# Mutating a nanobody against Mediator subunit 31

The starting design is a nanobody whose CDR2, CDR3 and nearby framework lie against a helical surface of its target, Chlamydomonas Mediator of RNA polymerase II transcription subunit 31.

Target sequence: MTPDVMDIDSNQRRRCGEMETGCSNHQRAVIELEFVQCLANPHYLNWLAQNRYFEDQAFCNYLAYLQYWRQPEYSKFIQYPHCLFFLELVQSSEFRKAVANNLVSDFIHTQQYNFWKNYAVNRANEAV

Starting nanobody: EVQLVESGGGLVQAGGSLRLSCVASGITLEDNVLAWYRQPPGNERDWVATIFGGLILYADSVKGRFTVSRDNAKNTLYLQMNSLEPEDTATYYCWDYWHMIWGQGTLVTVSS

A model of the two together, with the target as the first chain:
């Protein structure tokens, strides 16, 4: 018995933006779910834009295909729901061009960071 | 508490114009990412426009006909809708990306 067979999914489960070829349907769904959730990260969107991923029509078609995660039977598995709204935005060529600008991605990141940084404080103030 | 309240909907003839308002409380619009969405009767909610920072993005179906603006003193987001078509009939919602809060919606009906 050879102990060195690696789980293909374990090597890829945390990497955003990569597609697995030849994966089972379950492995593909896990990878898609992780990738979709990475779209909540404006620096990742910036990286995709600057590395010309949005100029690849096959990649853009893949992003359109992933919109099925917005349906109720799939969205229930989403842990970071902001990703679904950015998945919708990324379908816009204007957004894809805009997010290539570091100032835009930094603005989005700063707004996200300030929201989460203040979350516990905002909850405490609302409990009065 | 964060609240978004839409208003300005109504019945309008095709080719007409209408201005929607979204009044925000509990947040400062300038510091947030805001959007307009619409839900046609019996259909899913569709993205219309998003404003963040100095950038405004429009869905292709409304570009050139709809204009988003913001009045920071009134903490109000506007949607100016011109050249309305029956396909624009929908309940229009204001959305805040960070708090993930919808308003109650305002109905726009465009008659032919």
């Amino acid at each position: 018995m050879t102990p060195d067979v690696m789980d293909i999914d374990s090597n890829q489960r945390r990497r955003c933006g990569e597609m697995e070829t030849g994966c089972s349907n379950h492995q593909r769904a896990v990878i898609e779910l992780e990738f979709v959730q990475c779209l909540a990260n404006p620096h990742y969107l910036n990286w995709l834009a600057q590395n010309r991923y949005f100029e690849d029509q096959a990649f853009c078609n893949y992003l359109a295909y992933l919109q099925y995660w917005r349906q109720p039977e799939y969205s229930k598995f989403i842990q970071y729901p902001h990703c679904l709204f950015f998945l919708e935005l990324v379908q816009s060529s204007e957004f894809r061009k805009a997010v290539a600008n570091n100032l835009v991605s930094d603005f989005i990141h700063t707004q996200q960071y300030n929201f989460w940084k203040n979350y516990a404080v905002n909850r405490a103030n609302e409990a009065v | 508490e964060v609240q978004l309240v839409e208003s300005g909907g109504g019945l309008v003839q095709a080719g007409g114009s209408l201005r929607l308002s979204c009044v925000a409380s509990g947040i400062t619009l300038e510091d947030n990412v805001l959007a307009w969405y619409r839900q046609p009767p019996g259909n899913e909610r569709d993205w219309v426009a998003t404003i963040f920072g100095g950038l405004i993005l429009y869905a292709d179906s409304v570009k050139g006909r709809f204009t988003v603006s913001r009045d920071n003193a009134k903490n109000t987001l506007y949607l100016q809708m011109n050249s309305l078509e029956p396909e624009d009939t929908a309940t229009y919602y204001c959305w805040d990306y960070w708090h993930m809060i919808w308003g109650q919606g305002t109905l726009v009906t465009v008659s032919s």

With each chain numbered sequentially, binder W98 nestles among target H82, F86, I108, Q111, Q112 and F115, while binder F52 meets target F95, V104, F107 and I108. In the framework, Y37 hydrogen-bonds to target E88, and K63 forms a salt bridge with target E94. All structures and outcomes here are computed predictions, not measurements. Each round mutates the reference, the best design so far.

1. Q: What happens with L57F and W98K together?

A: The variant is predicted to bind much more weakly. In the reference, L57 touches target E94 and F95, and W98 spreads its ring over a broad patch. The variant cannot be placed reliably, so its contacts are unknown, and either mutation could be responsible.

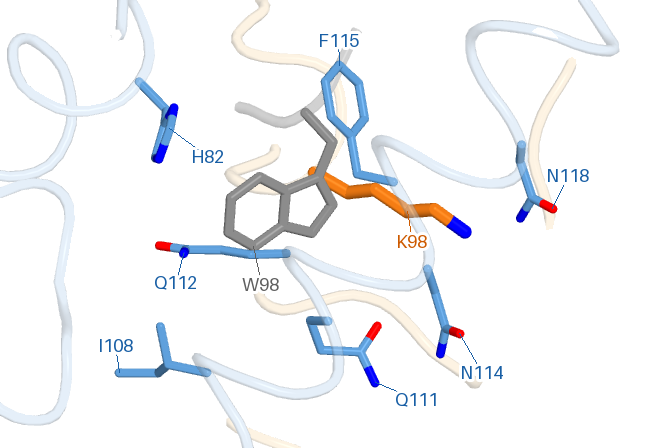
W98K near target H82, I108 and F115, with the old side chain gray, the new one orange and target residues blue. The close-ups each come from a single predicted structure, whose polar contacts are dashed; the text goes by what most predictions agree on, which may be fewer bonds.

2. Q: How does Y97F fare?

A: Predicted binding weakens. Binder Y97 rests against target F85 and L89, with a backbone hydrogen bond to target H82. Phenylalanine lacks only the hydroxyl, but without a dependable model of the new complex, the cause stays unclear.

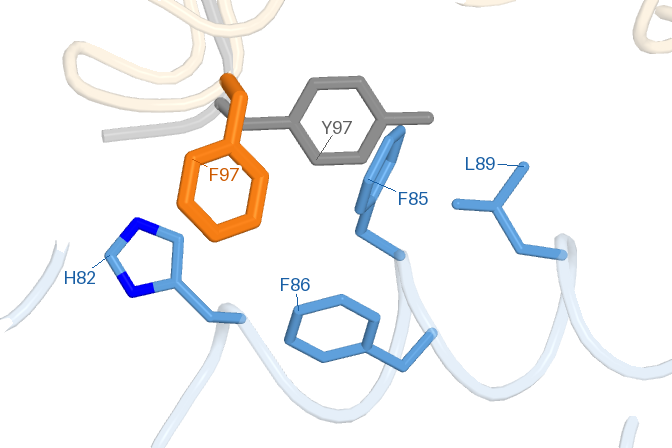
Y97F beside target H82, F85, F86 and L89.

3. Q: What do F52I and G54S do?

A: This pair is predicted to bind more tightly and becomes the reference. I52 keeps phenylalanine's contacts with target F95, F107 and I108 but gives up V104. Binder position 54 makes no lasting contact before or after. A compact, branched side chain may suit this hydrophobic patch better, though the round does not separate the mutations.

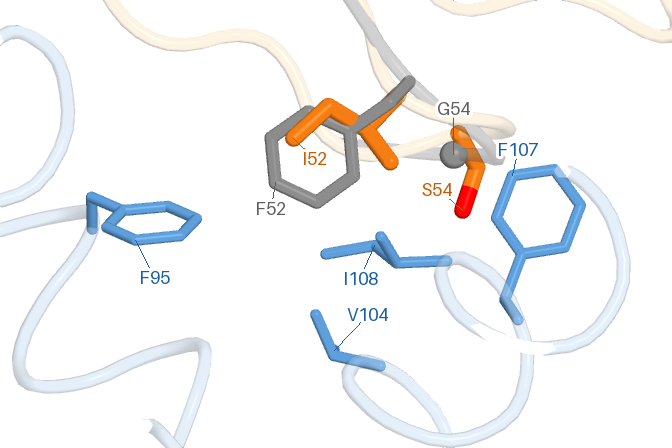
F52I and G54S with target F95, V104, F107 and I108.

4. Q: What follows from V33I with W98K?

A: The prediction is weaker binding. Unlike valine, I33 reaches target F107, I108 and Q111, and binder D31 and W47 gain backbone hydrogen bonds. However, K98 only grazes target Q111, N114 and F115, and binder H99 leaves target F115. Losing tryptophan's packing probably outweighs the gains.

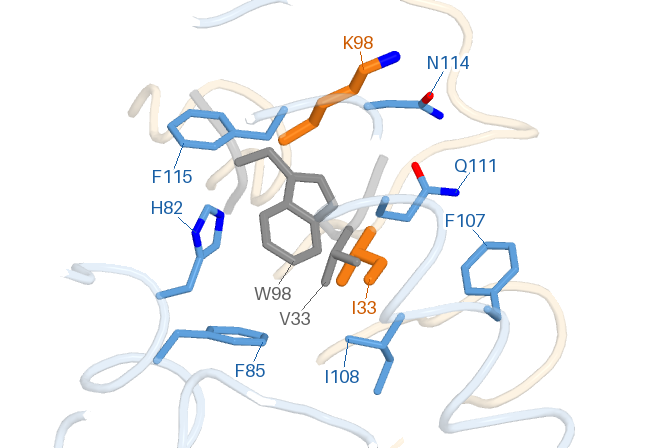
V33I and W98K with target H82, F107, I108, Q111 and F115.

5. Q: How does M100Y change things?

A: The design is expected to bind more weakly. Tyrosine keeps methionine's packing against target P81 and H82 and adds hydrogen bonds to H82. Meanwhile, binder W98 loses its own bond to that histidine and its contact with target I108, suggesting that the larger ring unsettles its neighbor.

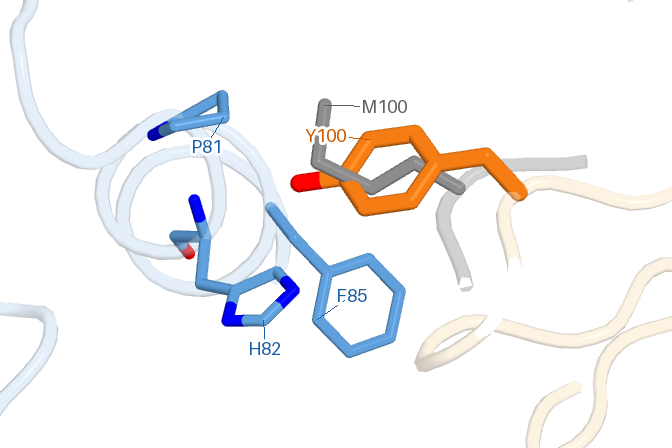
M100Y beside target P81, H82 and F85.

6. Q: What about W98K with M100D?

A: Predicted binding falls sharply. In the reference, both residues lie against target H82; the variant has no trustworthy placement. Putting charges where two largely nonpolar side chains packed is a plausible cause.

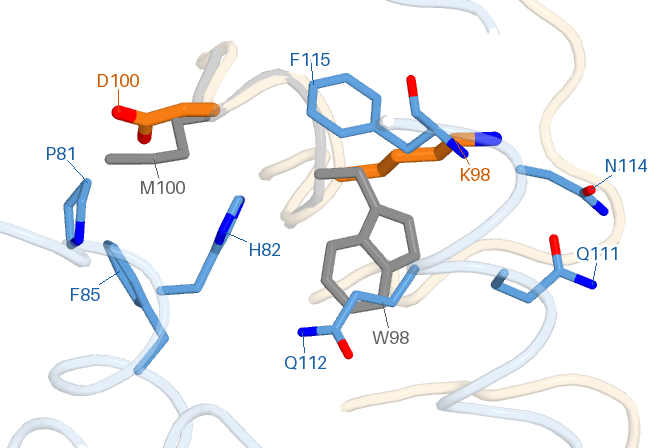
W98K and M100D laid onto the earlier design's pose, near target P81, H82 and F115.

7. Q: What comes of I52A and G53N?

A: Much weaker binding is predicted. The reference's I52 meets target F95, F107 and I108, while its G53 skims F107. Alanine is probably too short to fill that space, but the new complex is uncertain and asparagine may also matter.

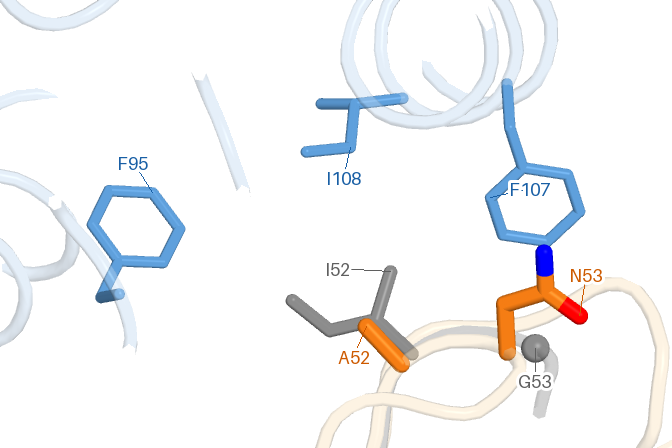
I52A and G53N facing target F95, F107 and I108.

8. Q: How do N32H and M100V fare?

A: Predicted binding is about the same, so the reference stays. H32 brushes target F107 as well as Q111, and V100 loses methionine's hold on target P81 and H82. Binder Y37 and W98 lose hydrogen bonds, perhaps offset by new contacts from binder V33 and L57.

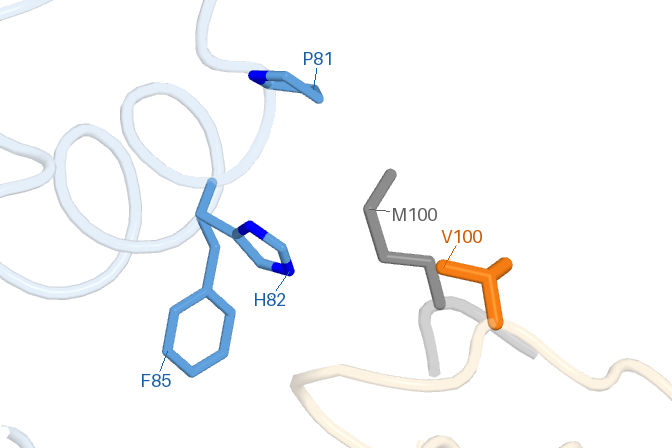
M100V near target P81, H82 and F85.

9. Q: What happens when V33I accompanies Y97F?

A: The variant is predicted to bind more tightly, and both mutations carry forward. I33 gains contact with target I108. F97 loses a hydrogen bond to the backbone of target H82 but adds target F86 to its packing on H82 and F85. Binder D31 and W98 gain hydrogen bonds to target Q111, although W98 leaves target I108. Since Y97F alone hurt in round 2, its effect may depend on the residues at binder positions 33, 52 or 54, or V33I may simply outweigh it.

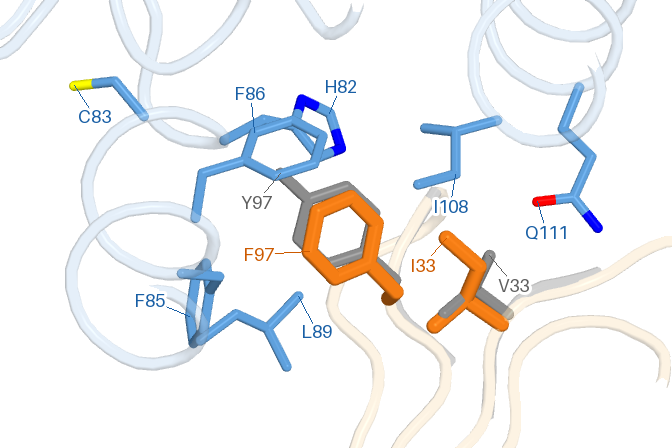
V33I and Y97F with target H82, F85, F86, I108 and Q111.

10. Q: What does F97V do?

A: Predicted binding tightens, making this the reference. V97 touches only target F85, yet binder W47 and L57 now reach target L89, and binder W98 regains target I108. A smaller side chain here may let the surrounding interface settle closer.

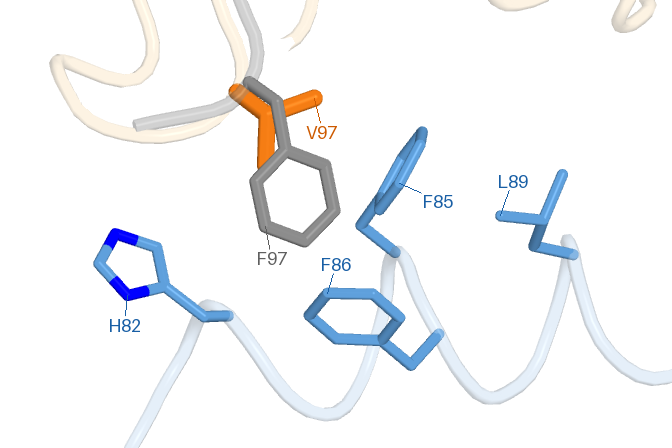
F97V beside target H82, F85, F86 and L89.

11. Q: What results from D31N with W98K?

A: This design is expected to bind far more weakly. Binder D31 has only a glancing contact with target Q111, whereas W98 packs extensively and hydrogen-bonds to target H82 and Q111. Tryptophan is the likelier loss, though no reliable arrangement emerges to show it.

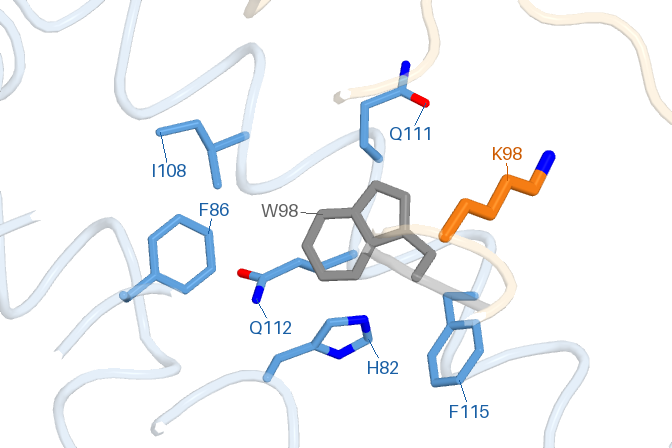
W98K among target H82, F86, I108, Q111, Q112 and F115.

12. Q: How about L57I and Y58E?

A: Predicted binding is essentially unchanged, and neither is kept. I57 retains target F95 but drops L89 and E94. E58 makes a backbone hydrogen bond to target E94, which tyrosine scarcely reached. The loss and gain may cancel.

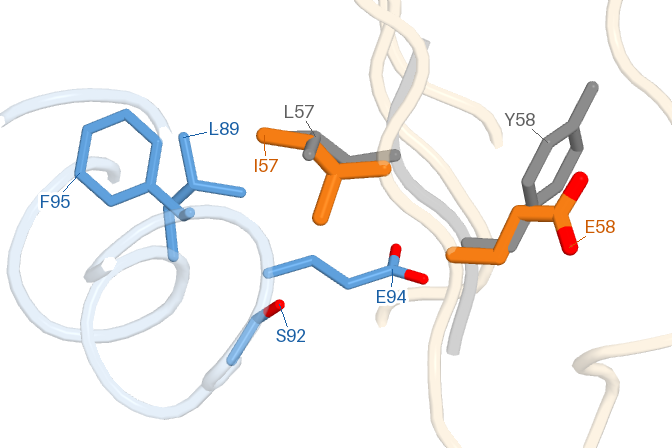
L57I and Y58E near target L89, S92, E94 and F95.

13. Q: What does W98K do alone?

A: It is predicted to bind much more weakly. Tryptophan's packing and hydrogen bonds give way to faint contact with target Q111 and F115, and binder H99 also loses F115. Here the cost belongs to this mutation: a slender, charged chain apparently cannot replace the broad indole ring.

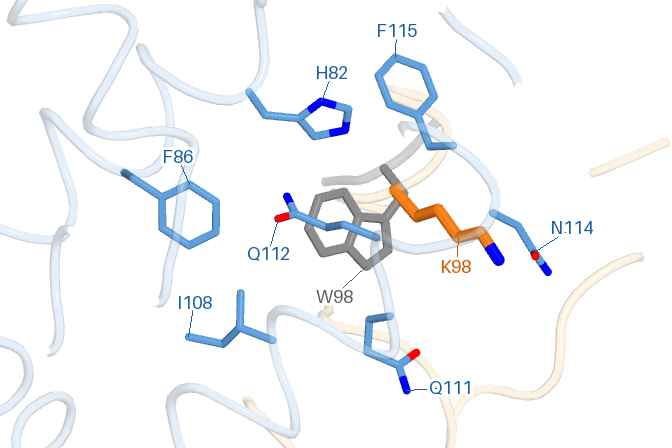
W98K with target H82, F86, I108, Q111 and F115.

14. Q: What is the effect of I52F?

A: Modelled binding becomes far weaker. Phenylalanine keeps isoleucine's partners, target F95, F107 and I108, and even adds L89, so the contacts do not explain the drop. The result agrees with round 3 and suggests that shape matters more than reach here.

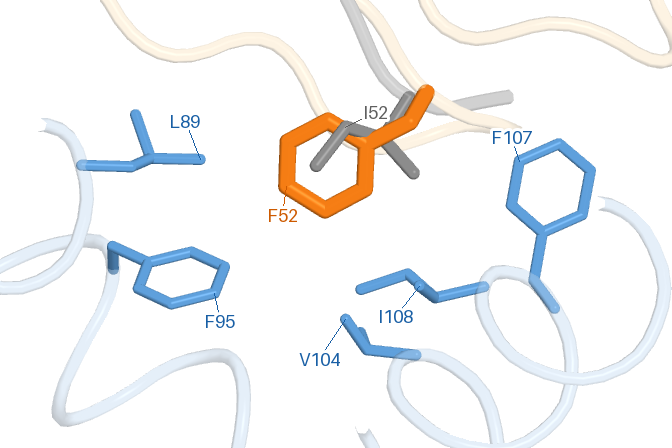
I52F facing target L89, F95, F107 and I108.

15. Q: What follows from N32H with M100D?

A: The pair is predicted to bind much more weakly. H32, like asparagine, stays at the fringe, while D100 loses target P81 and H82. Binder Y37, W47 and W98 also shed packing contacts. A short, charged side chain probably suits methionine's site poorly.

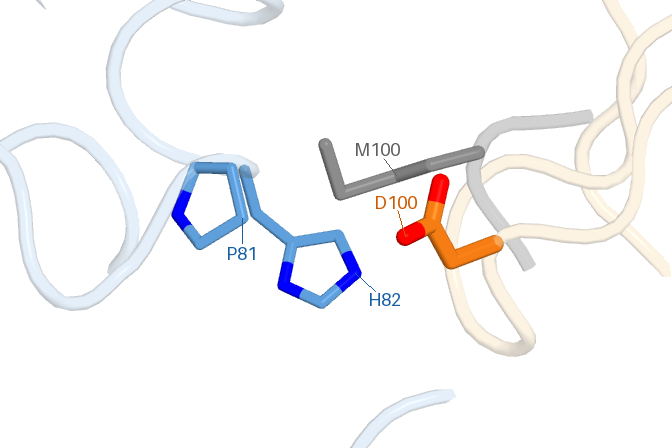
M100D beside target P81 and H82.

16. Q: How does N32H fare alone?

A: Weaker binding is predicted. Both side chains merely brush target Q111, but binder W98 loses its hydrogen bond to that glutamine, and binder W47 leaves target S92. The milder drop implies that M100D added to the damage in round 15.

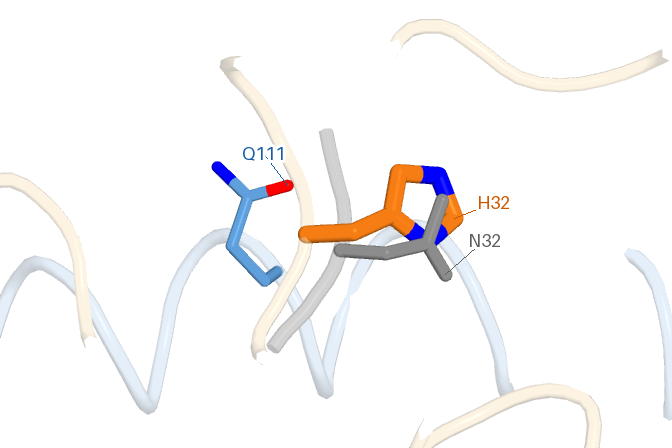
N32H near target Q111.

17. Q: What does G53D change?

A: Predicted binding holds about level, and the reference stands. Aspartate lies against target F107, which glycine hardly reached. A carboxylate may gain little from touching a nonpolar ring.

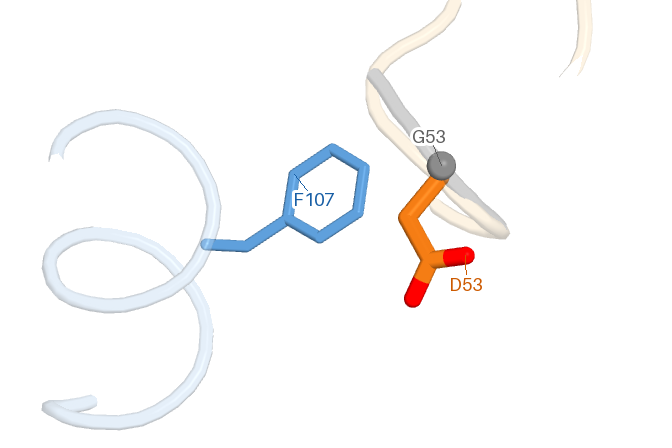
G53D beside target F107.

18. Q: What happens with I52V?

A: The variant is expected to bind far more weakly. Valine, one carbon smaller, keeps target F107 and I108 but no longer reaches F95. Spanning this hydrophobic patch seems to require isoleucine's extra length.

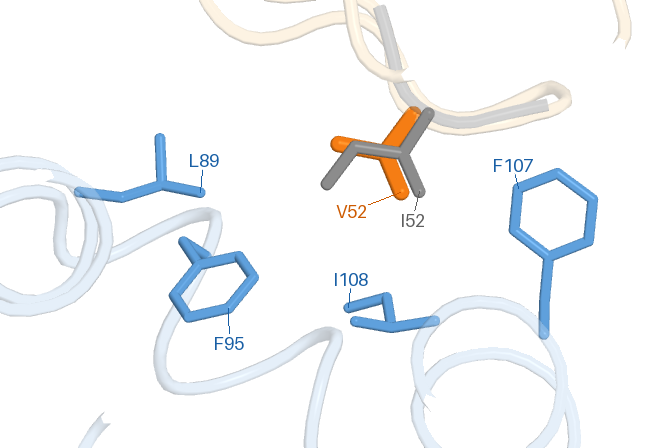
I52V with target L89, F95, F107 and I108.

The best design is the reference from round 10. It carries V33I, F52I, G54S and Y97V, has a confidently modelled interface, and is predicted to bind much more tightly than the start.

Final nanobody: EVQLVESGGGLVQAGGSLRLSCVASGITLEDNILAWYRQPPGNERDWVATIIGSLILYADSVKGRFTVSRDNAKNTLYLQMNSLEPEDTATYYCWDVWHMIWGQGTLVTVSS

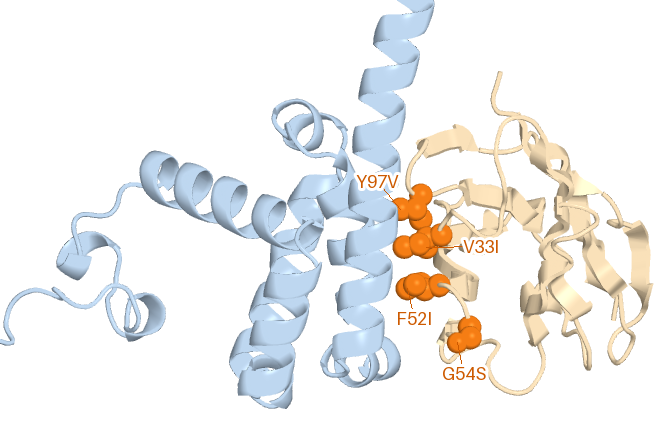
The final complex, with the target pale blue, the binder pale orange and side chains that differ from the start as orange spheres.

The predictions favor a binder that covers this target's hydrophobic helical surface with closely fitted side chains. Binder W98 is the anchor, stretching from target H82 and F86 to I108 and F115 and hydrogen-bonding to H82 and Q111. At binder position 52, isoleucine bridges target F95, F107 and I108 and does far better than valine or phenylalanine. Binder position 97 favors valine over phenylalanine against target F85, and no tested replacement improves on binder M100 against target P81 and H82. Binder I33 contacts target F85 and I108, although neither it nor binder S54 is tested alone.

Around this core, binder W47, T50 and L57 cover target L89, while binder Y37 and K63 supply polar links to target E88 and E94. The predictions argue against lysine at binder position 98, aspartate or tyrosine at 100, histidine alone at 32, and resizing I52. They favor keeping W98 well seated over adding contacts at its expense.